# Side-chain substitutions in an antibody Fv directed at a desulfoferrodoxin domain protein

The target is the desulfoferrodoxin ferrous iron-binding domain-containing protein from a Lentisphaerota bacterium.

Target sequence: MKNHVRELYKCPKCNLAVEIASACGCEEPCMRCCGEKLVPVKANTVDAALEKHVPHVERVDDKLIVQIGSEPHPMTGAHHIVWIEVVGGAWSLRKYLTEDEKPCGEFKLCCSCKEKVKVRAYCNLHGLWEKEI

Starting Fv, with the heavy chain (HC) and light chain (LC) each numbered sequentially: VH: EVQLQESGPSLVKPSQTLSLTCSVTGDSVGSKDWSWIRKFPGNKLEYMGYIKYDGKTFYHPSLKSRISITRDTSKNQHYLQLSSVTTEDTATYYCANRELEYWGEGTLVTVSA VL: DIVLTQSPATLSVTPGDSVSLSCRASQSTFIYLHWYQQKSHESPRLLIKYISKLQSGIPSRFSGSGSGTDFTLSINSVETEDFGMYFCQQDVTKAQTFGGGTKLEIK

Predicted structure:
Amino acid sequence: MKNHVRELYKCPKCNLAVEIASACGCEEPCMRCCGEKLVPVKANTVDAALEKHVPHVERVDDKLIVQIGSEPHPMTGAHHIVWIEVVGGAWSLRKYLTEDEKPCGEFKLCCSCKEKVKVRAYCNLHGLWEKEI
Amino acid sequence: EVQLQESGPSLVKPSQTLSLTCSVTGDSVGSKDWSWIRKFPGNKLEYMGYIKYDGKTFYHPSLKSRISITRDTSKNQHYLQLSSVTTEDTATYYCANRELEYWGEGTLVTVSA
Amino acid sequence: DIVLTQSPATLSVTPGDSVSLSCRASQSTFIYLHWYQQKSHESPRLLIKYISKLQSGIPSRFSGSGSGTDFTLSINSVETEDFGMYFCQQDVTKAQTFGGGTKLEIK
């Protein structure tokens, strides 16, 4: 299975998650952890509360007002949103979170153009979640 | 049911250290995060800080190095120390969980010469 | 710090009146805006979390609304036990803050 830039893979045994920074043309994943092949993490595929995971986004001029979920998501050591990301055509902005922070933020876009962007969030228990705006 | 009770002196002299204890029943101090809040004369509430389940702390910048929050998990208690007090520190002091859902009864501490 | 400004400072009403209390934030609190009641000689009591989520045991005459920086606590048909202080509070940041309060008193 070929990989692409910004795709996520996770260890099936531990909490390691890896993001592809530069893709290769390999037919099979060559990445392993804990003696296991890393598995792809696909957005919006885990059976978990949509209202707590799907990004809630409002665009105001050149800013995105982002909150992960329309309802509060837990932020504990065992269960939290690890990061929020806004992905444009040739750029991305990522905010990493600790369990002491709320999964929300304002993101200033580099221009006021109306291009579509993808907002992603990674939950340490429930994987990757995204919404296109 | 989680219950919290503040205890300590009601009168403290200026320049001394204010020390308060929060006793917790119905939950474990070592598994949750706990806060201190105070209410000044005139009904102004001020969030002071918290201690986490792992012992790490956050202190409001306005209190800087004067504040210390600690805990003793074997006694199921957490503590507030506020050093170099002045009369402006006269307030009712509350302990609560970090989410501010459960509050102690509060204890009035007067700082007077 | 996020400054929460409550208005009015005092609201004098007759039991049975319906009222609205305002809380405005100096910057967005997202959903992390909460409401408390405090009666004389009592500890604060949580009424509403996350703008509009009514807490268990709180009468349904209380409700919350708003978004961004502008929030409202509403009491439909005030009862005599409702008189006291009302505070909004934000915890979107670690340096949590409270509003200055609105005193609800009998006319």

All structures and effects on binding are computed estimates that have not been tested experimentally.

## The light-chain contact surface

LC Tyr50Asn leaves predicted binding about unchanged from the starting Fv, which remains the reference, meaning the best design so far. Either side chain at this CDR-L2 position rests against target Pro72. With the smaller Asn, LC Tyr32 also reaches that proline, to no evident benefit.

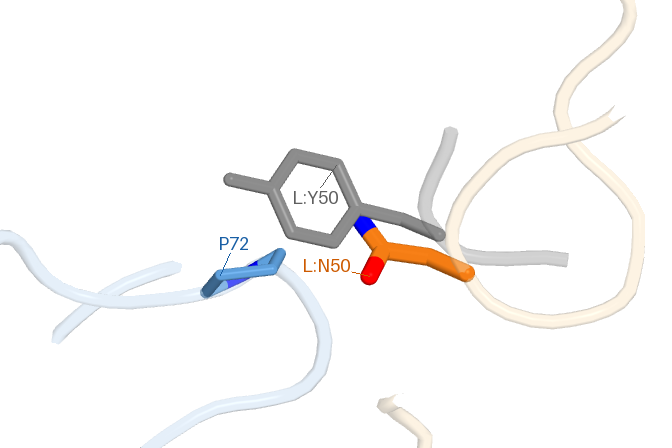
LC Tyr50Asn beside target Pro72, with the old side chain in gray, the new one in orange and the target in blue. Only one of the repeated predictions is pictured each time, with dashes for its possible hydrogen bonds; the text counts only contacts that most of the models share.

LC Ser28Arg with LC Asp91Tyr improves modeled target engagement, and this design becomes the reference. In CDR-L1, Ser28 only grazes target Glu106, whereas the long, cationic Arg forms a salt bridge with it and lies against target Ile65. In CDR-L3, Tyr91 replaces a salt bridge to target Lys102 with packing. This design alone cannot apportion the gain.

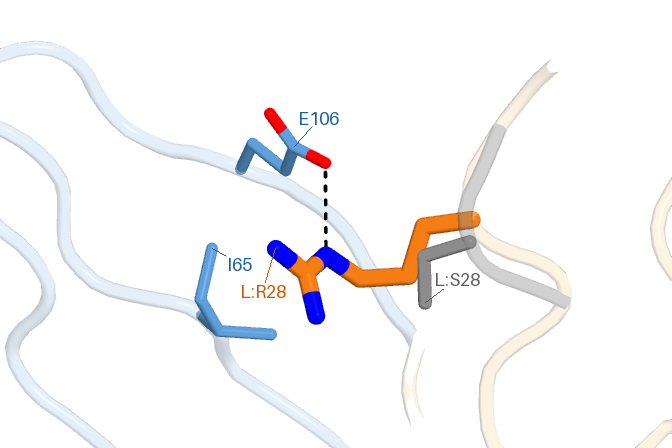
LC Ser28Arg with target Ile65 and Glu106.

With HC Tyr50Asp, LC Ile31Met and LC Tyr32Glu, the binder is predicted to underperform the reference by a wide margin. No reliable bound structure emerges. In the reference, LC Tyr32 packs against target Lys102 and Cys104, LC Ile31 engages target Gln67, and HC Tyr50 skims target Asp100. Both the loss of aromatic packing and a new carboxylate near that aspartate could contribute.

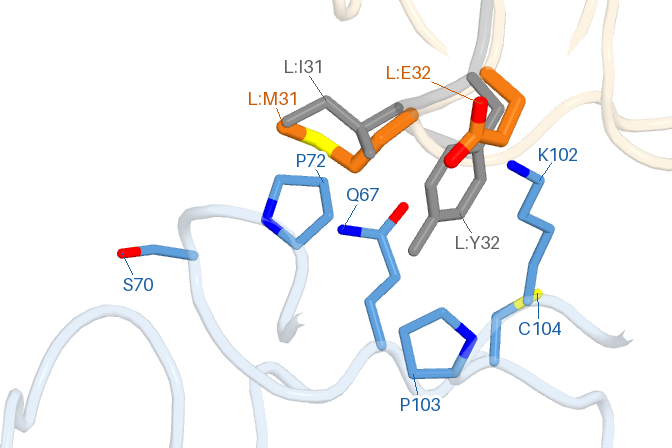
LC Ile31Met and Tyr32Glu with target Gln67, Pro72, Lys102 and Cys104.

For the design combining LC Ile31Phe, Lys53Thr and Tyr91Asp, computed binding is level with the reference, which is retained. LC Phe31 keeps the backbone hydrogen bond to target Gln67 and spreads over target Ser70, Glu71 and Pro72. LC Asp91 trades packing on target Lys102 for the original salt bridge, while LC position 53 makes no persistent contact either way. The effects may be small or may cancel.

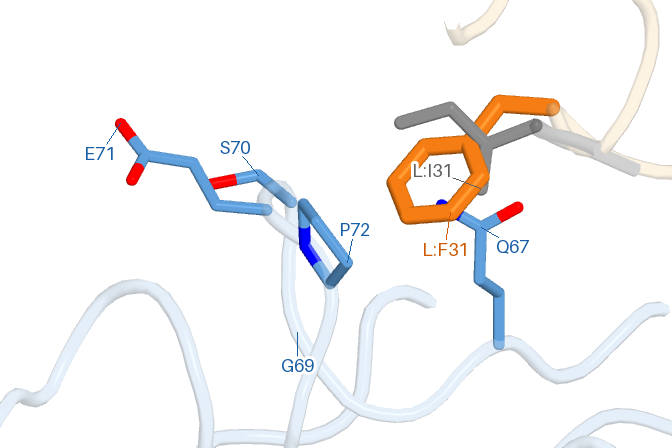
LC Ile31Phe with target Gln67, Ser70, Glu71 and Pro72.

LC Tyr50Asn, now made alongside LC Arg28 and Tyr91, is expected to make the binder hold the target more tightly, and it joins the reference. Asn again preserves the contact with target Pro72, and LC Tyr32 again gains one, perhaps because the smaller neighbor leaves it room. The same changes bring no gain in the starting Fv, and the contacts do not explain the difference.

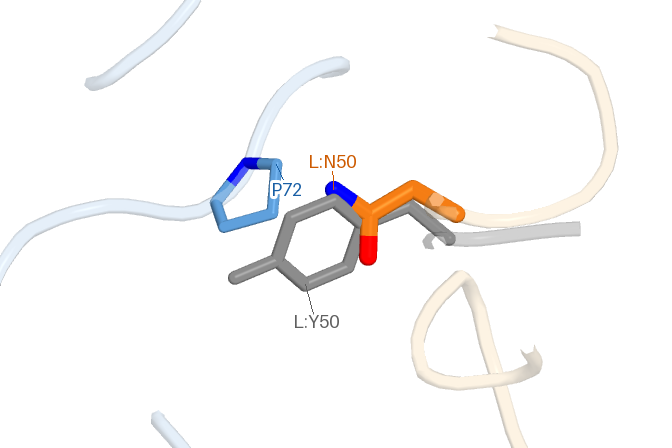
LC Tyr50Asn with target Pro72.

## CDR-L1 and its neighboring loops

Against the target, the LC Tyr32Ala form is predicted to perform far worse than the reference and is discarded. The tyrosine lies against target Pro72, Lys102 and Cys104, and with Ala the complex cannot be modeled with confidence. A methyl group presumably cannot span the proline ring, lysine chain and cysteine as a broad aromatic side chain does.

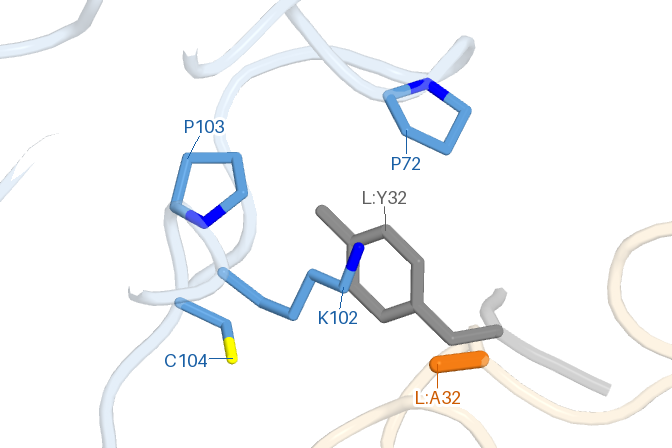
LC Tyr32Ala with target Pro72, Lys102, Pro103 and Cys104.

Predicted binding after LC Ile31Leu and LC Lys94Arg is essentially unchanged, and neither is kept. LC Leu31 retains the contacts with target Gln67 and Pro72 and adds target Glu71, while LC Tyr32 loses touch with the proline. In CDR-L3, Arg94 rests on target Asp100 as Lys does. Both substitutions conserve side-chain character, which may explain why they are tolerated.

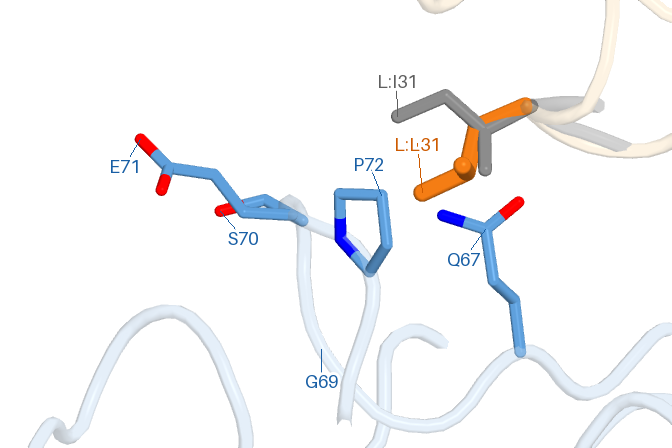
LC Ile31Leu with target Gln67, Glu71 and Pro72.

The reversion LC Arg28Ser reduces modeled target engagement, so Arg stays. The salt bridge to target Glu106 and the packing on target Ile65 give way to glancing contacts. This single substitution isolates the value of Arg, whose aliphatic stem and charged tip seem well matched to a hydrophobic residue lying beside an acidic one.

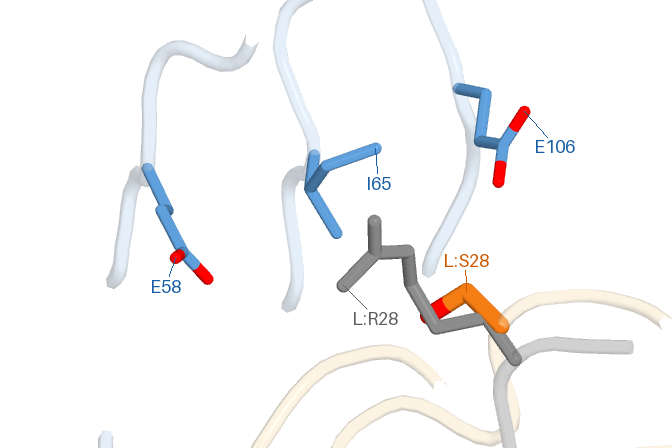
LC Arg28Ser with target Glu58, Ile65 and Glu106.

Carrying HC Tyr50His, HC Lys52Val and LC Arg28Tyr, the binder is computed to underperform the reference. HC Val52 loses the lysine's salt bridges to target Glu99 and Asp100, and HC His50 makes no lasting contact. Target Asp100 also loses its ion pair with HC Arg98, though it gains one with LC Lys94. LC Tyr28 covers target Ile65 and Glu106 but offers no charge. Poorer charge complementarity in either chain is a plausible cause.

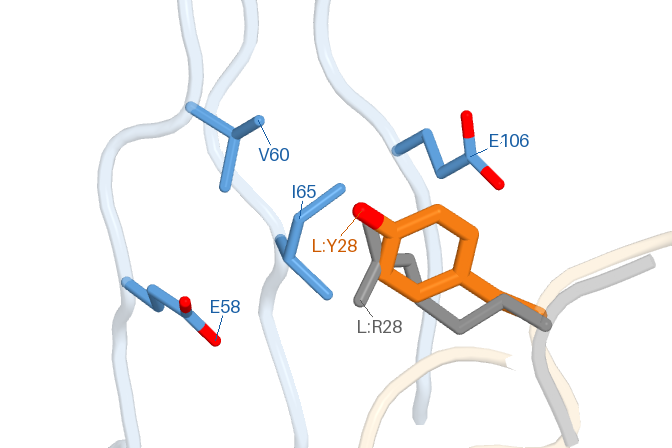
LC Arg28Tyr with target Glu58, Val60, Ile65 and Glu106.

For LC Ile31Trp with LC Tyr32Met, the predicted result is a large loss of binding relative to the reference. LC Trp31 keeps its hold on target Gln67 and reaches target His56, and LC Met32 still meets target Lys102 and Cys104. However, LC positions 31, 32 and 50 all lose target Pro72, and LC Phe30 loses target Gln67. Uncovering the proline may be the main cost, though neither substitution can be singled out.

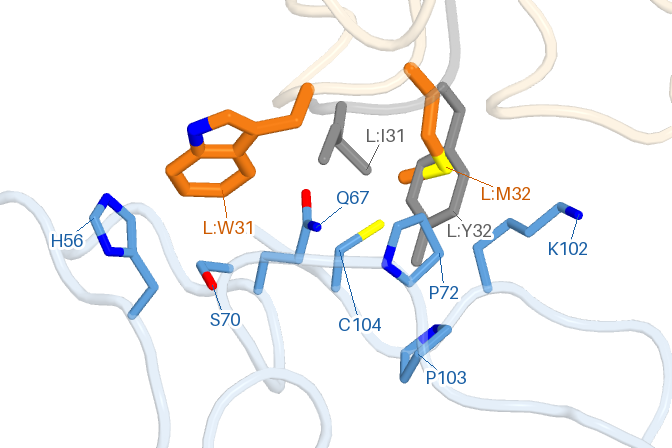
LC Ile31Trp and Tyr32Met with target His56, Gln67, Pro72, Lys102 and Cys104.

LC Phe30Tyr is expected to leave the binder holding about as tightly as before, and Phe is retained. Both rings lie across the target strands at Ile65, Gln67, Cys104 and Gly105, although Tyr loses target Val66. The ring appears to do the work, with no net benefit from the hydroxyl.

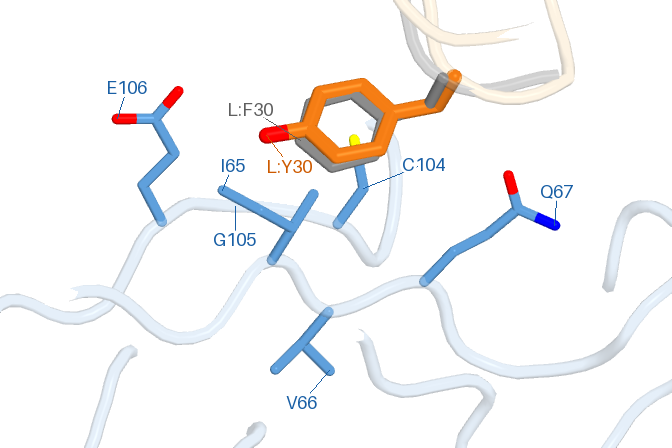
LC Phe30Tyr with target Ile65, Val66, Gln67, Cys104 and Gly105.

The form bearing LC Arg28Ser, Tyr91Asp and Val92Leu is predicted to perform far worse than the reference. LC Asp91 regains its salt bridge to target Lys102, and LC Leu92 packs on that lysine where Val scarcely reaches. Meanwhile, the bridge to target Glu106 disappears, LC Phe30 loses target Gln67, and LC Tyr32 loses target Pro72. The drop exceeds that of Arg28Ser alone, suggesting that the CDR-L3 substitutions add a cost in this setting.

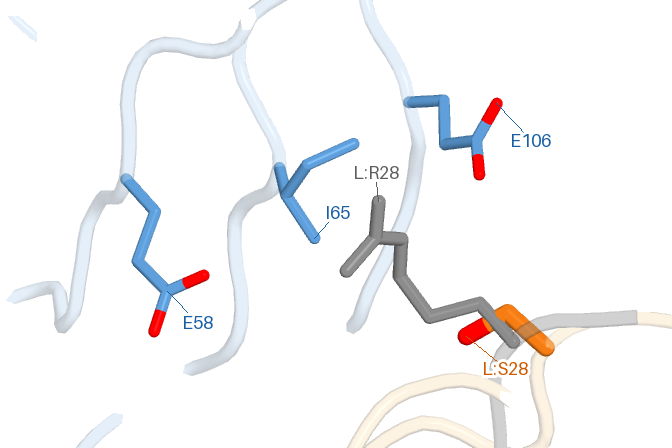
LC Arg28Ser with target Glu58, Ile65 and Glu106.

Computed binding after LC Ile31Arg and LC Asn50Tyr is reduced, and the reference stands. LC Arg31 adds hydrogen bonds to target Gln67 and to the backbone of target Gly69 and Glu71. LC Tyr50 still touches target Pro72, but LC Tyr32 no longer does. Undoing the favorable Tyr50Asn could account for the loss, leaving the effect of Arg31 uncertain.

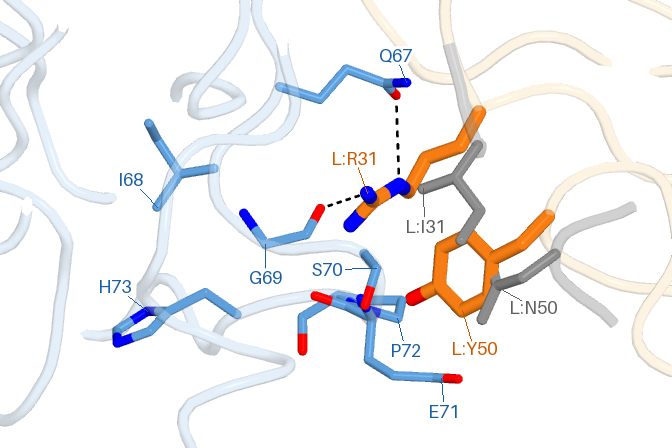
LC Ile31Arg and Asn50Tyr with target Gln67, Gly69, Glu71 and Pro72.

LC Phe30Tyr with LC Tyr32Arg sharply reduces modeled target engagement relative to the reference. No dependable bound arrangement is found. Since Phe30Tyr alone is tolerated, Tyr32Arg is the likelier cause: it removes the ring that covers target Pro72, Lys102 and Cys104 and would put a positive charge near that lysine.

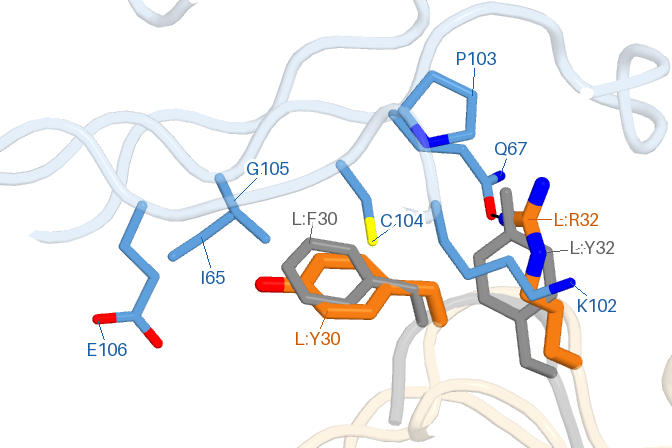
LC Phe30Tyr and Tyr32Arg with target Ile65, Gln67, Lys102 and Cys104.

With LC Arg28Ala and LC Ile31Met, predicted binding falls short of the reference. LC Met31 keeps the backbone hydrogen bond to target Gln67 and extends to target Ser70 and Glu71. LC Ala28 gives up the packing on target Ile65 and the bridge to target Glu106, and HC Lys52 no longer packs against target Asp100. The resemblance to Arg28Ser points to the missing arginine.

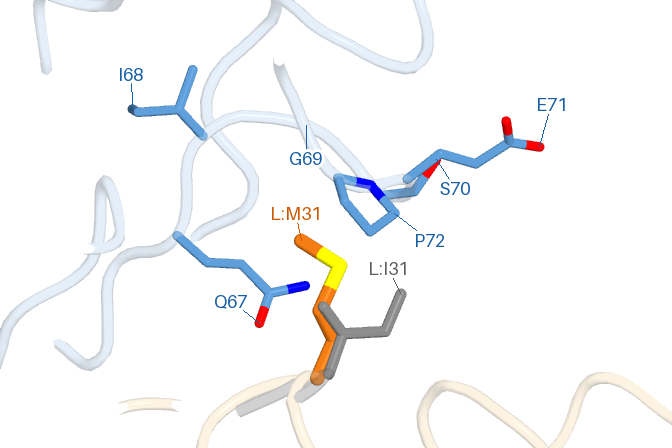
LC Ile31Met with target Gln67, Ser70, Glu71 and Pro72.

## CDR-H2 and the acidic target loop

For HC Asp54Asn with LC Leu33Phe and LC Gln55Glu, the result is a predicted gain in binding, and all three enter the reference. HC Asp54 sits close to the like-charged target Glu99. Neutral Asn removes that pairing without making a stable contact of its own, and HC Tyr53 gains packing on the glutamate. Neither LC position contacts the target steadily before or after. Relief of repulsion is a reasonable explanation, but indirect LC effects cannot be excluded.

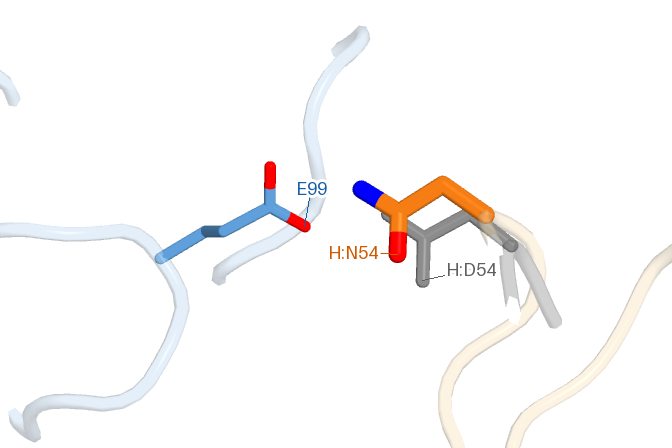
HC Asp54Asn with target Glu99.

## The interface as a whole

This last design is the best overall, with a confidently modeled interface and predicted binding far better than that of the starting Fv. It carries HC Asp54Asn and LC Ser28Arg, Leu33Phe, Tyr50Asn, Gln55Glu and Asp91Tyr.

Final sequence: VH: EVQLQESGPSLVKPSQTLSLTCSVTGDSVGSKDWSWIRKFPGNKLEYMGYIKYNGKTFYHPSLKSRISITRDTSKNQHYLQLSSVTTEDTATYYCANRELEYWGEGTLVTVSA VL: DIVLTQSPATLSVTPGDSVSLSCRASQRTFIYFHWYQQKSHESPRLLIKNISKLESGIPSRFSGSGSGTDFTLSINSVETEDFGMYFCQQYVTKAQTFGGGTKLEIK

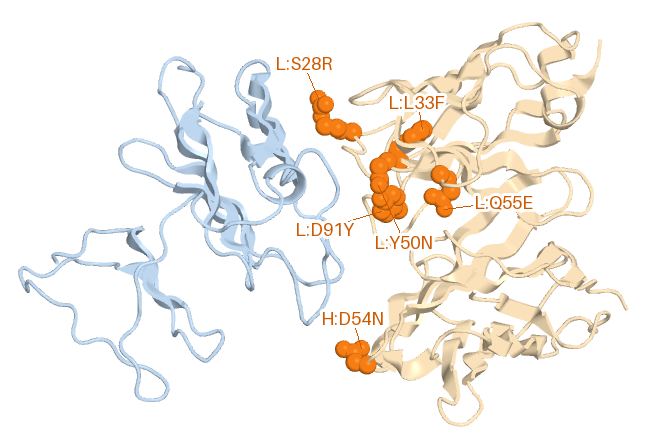
The final complex, with the target in pale blue, the binder in pale orange and side chains that differ from the start as orange spheres.

The predictions favor an interface built around CDR-L1. LC position 28 is best served by Arg, which meets both Ile65 and Glu106 of the target. LC position 30 accepts either Phe or Tyr across the target strands. LC Tyr32 covers target Pro72, Lys102 and Cys104, preferably with the compact LC Asn50 beside it. LC position 31 bonds to target Gln67 through the backbone, and Ile suffices, since no design with additional contacts there improves. LC Tyr91 packs on target Lys102, although its own contribution is unresolved.

At the target's acidic Glu99 and Asp100, the favored design offers positive charge from HC Lys52 and Arg98, hydrogen bonds from HC Tyr50 and Tyr53, and a neutral residue at HC position 54. The predictions argue most strongly against replacing LC Tyr32 with small, charged or flexible side chains, and also against shortening LC Arg28. More tentatively, because the evidence comes from combined substitutions, they disfavor removing positive charge or placing carboxylates near this acidic loop.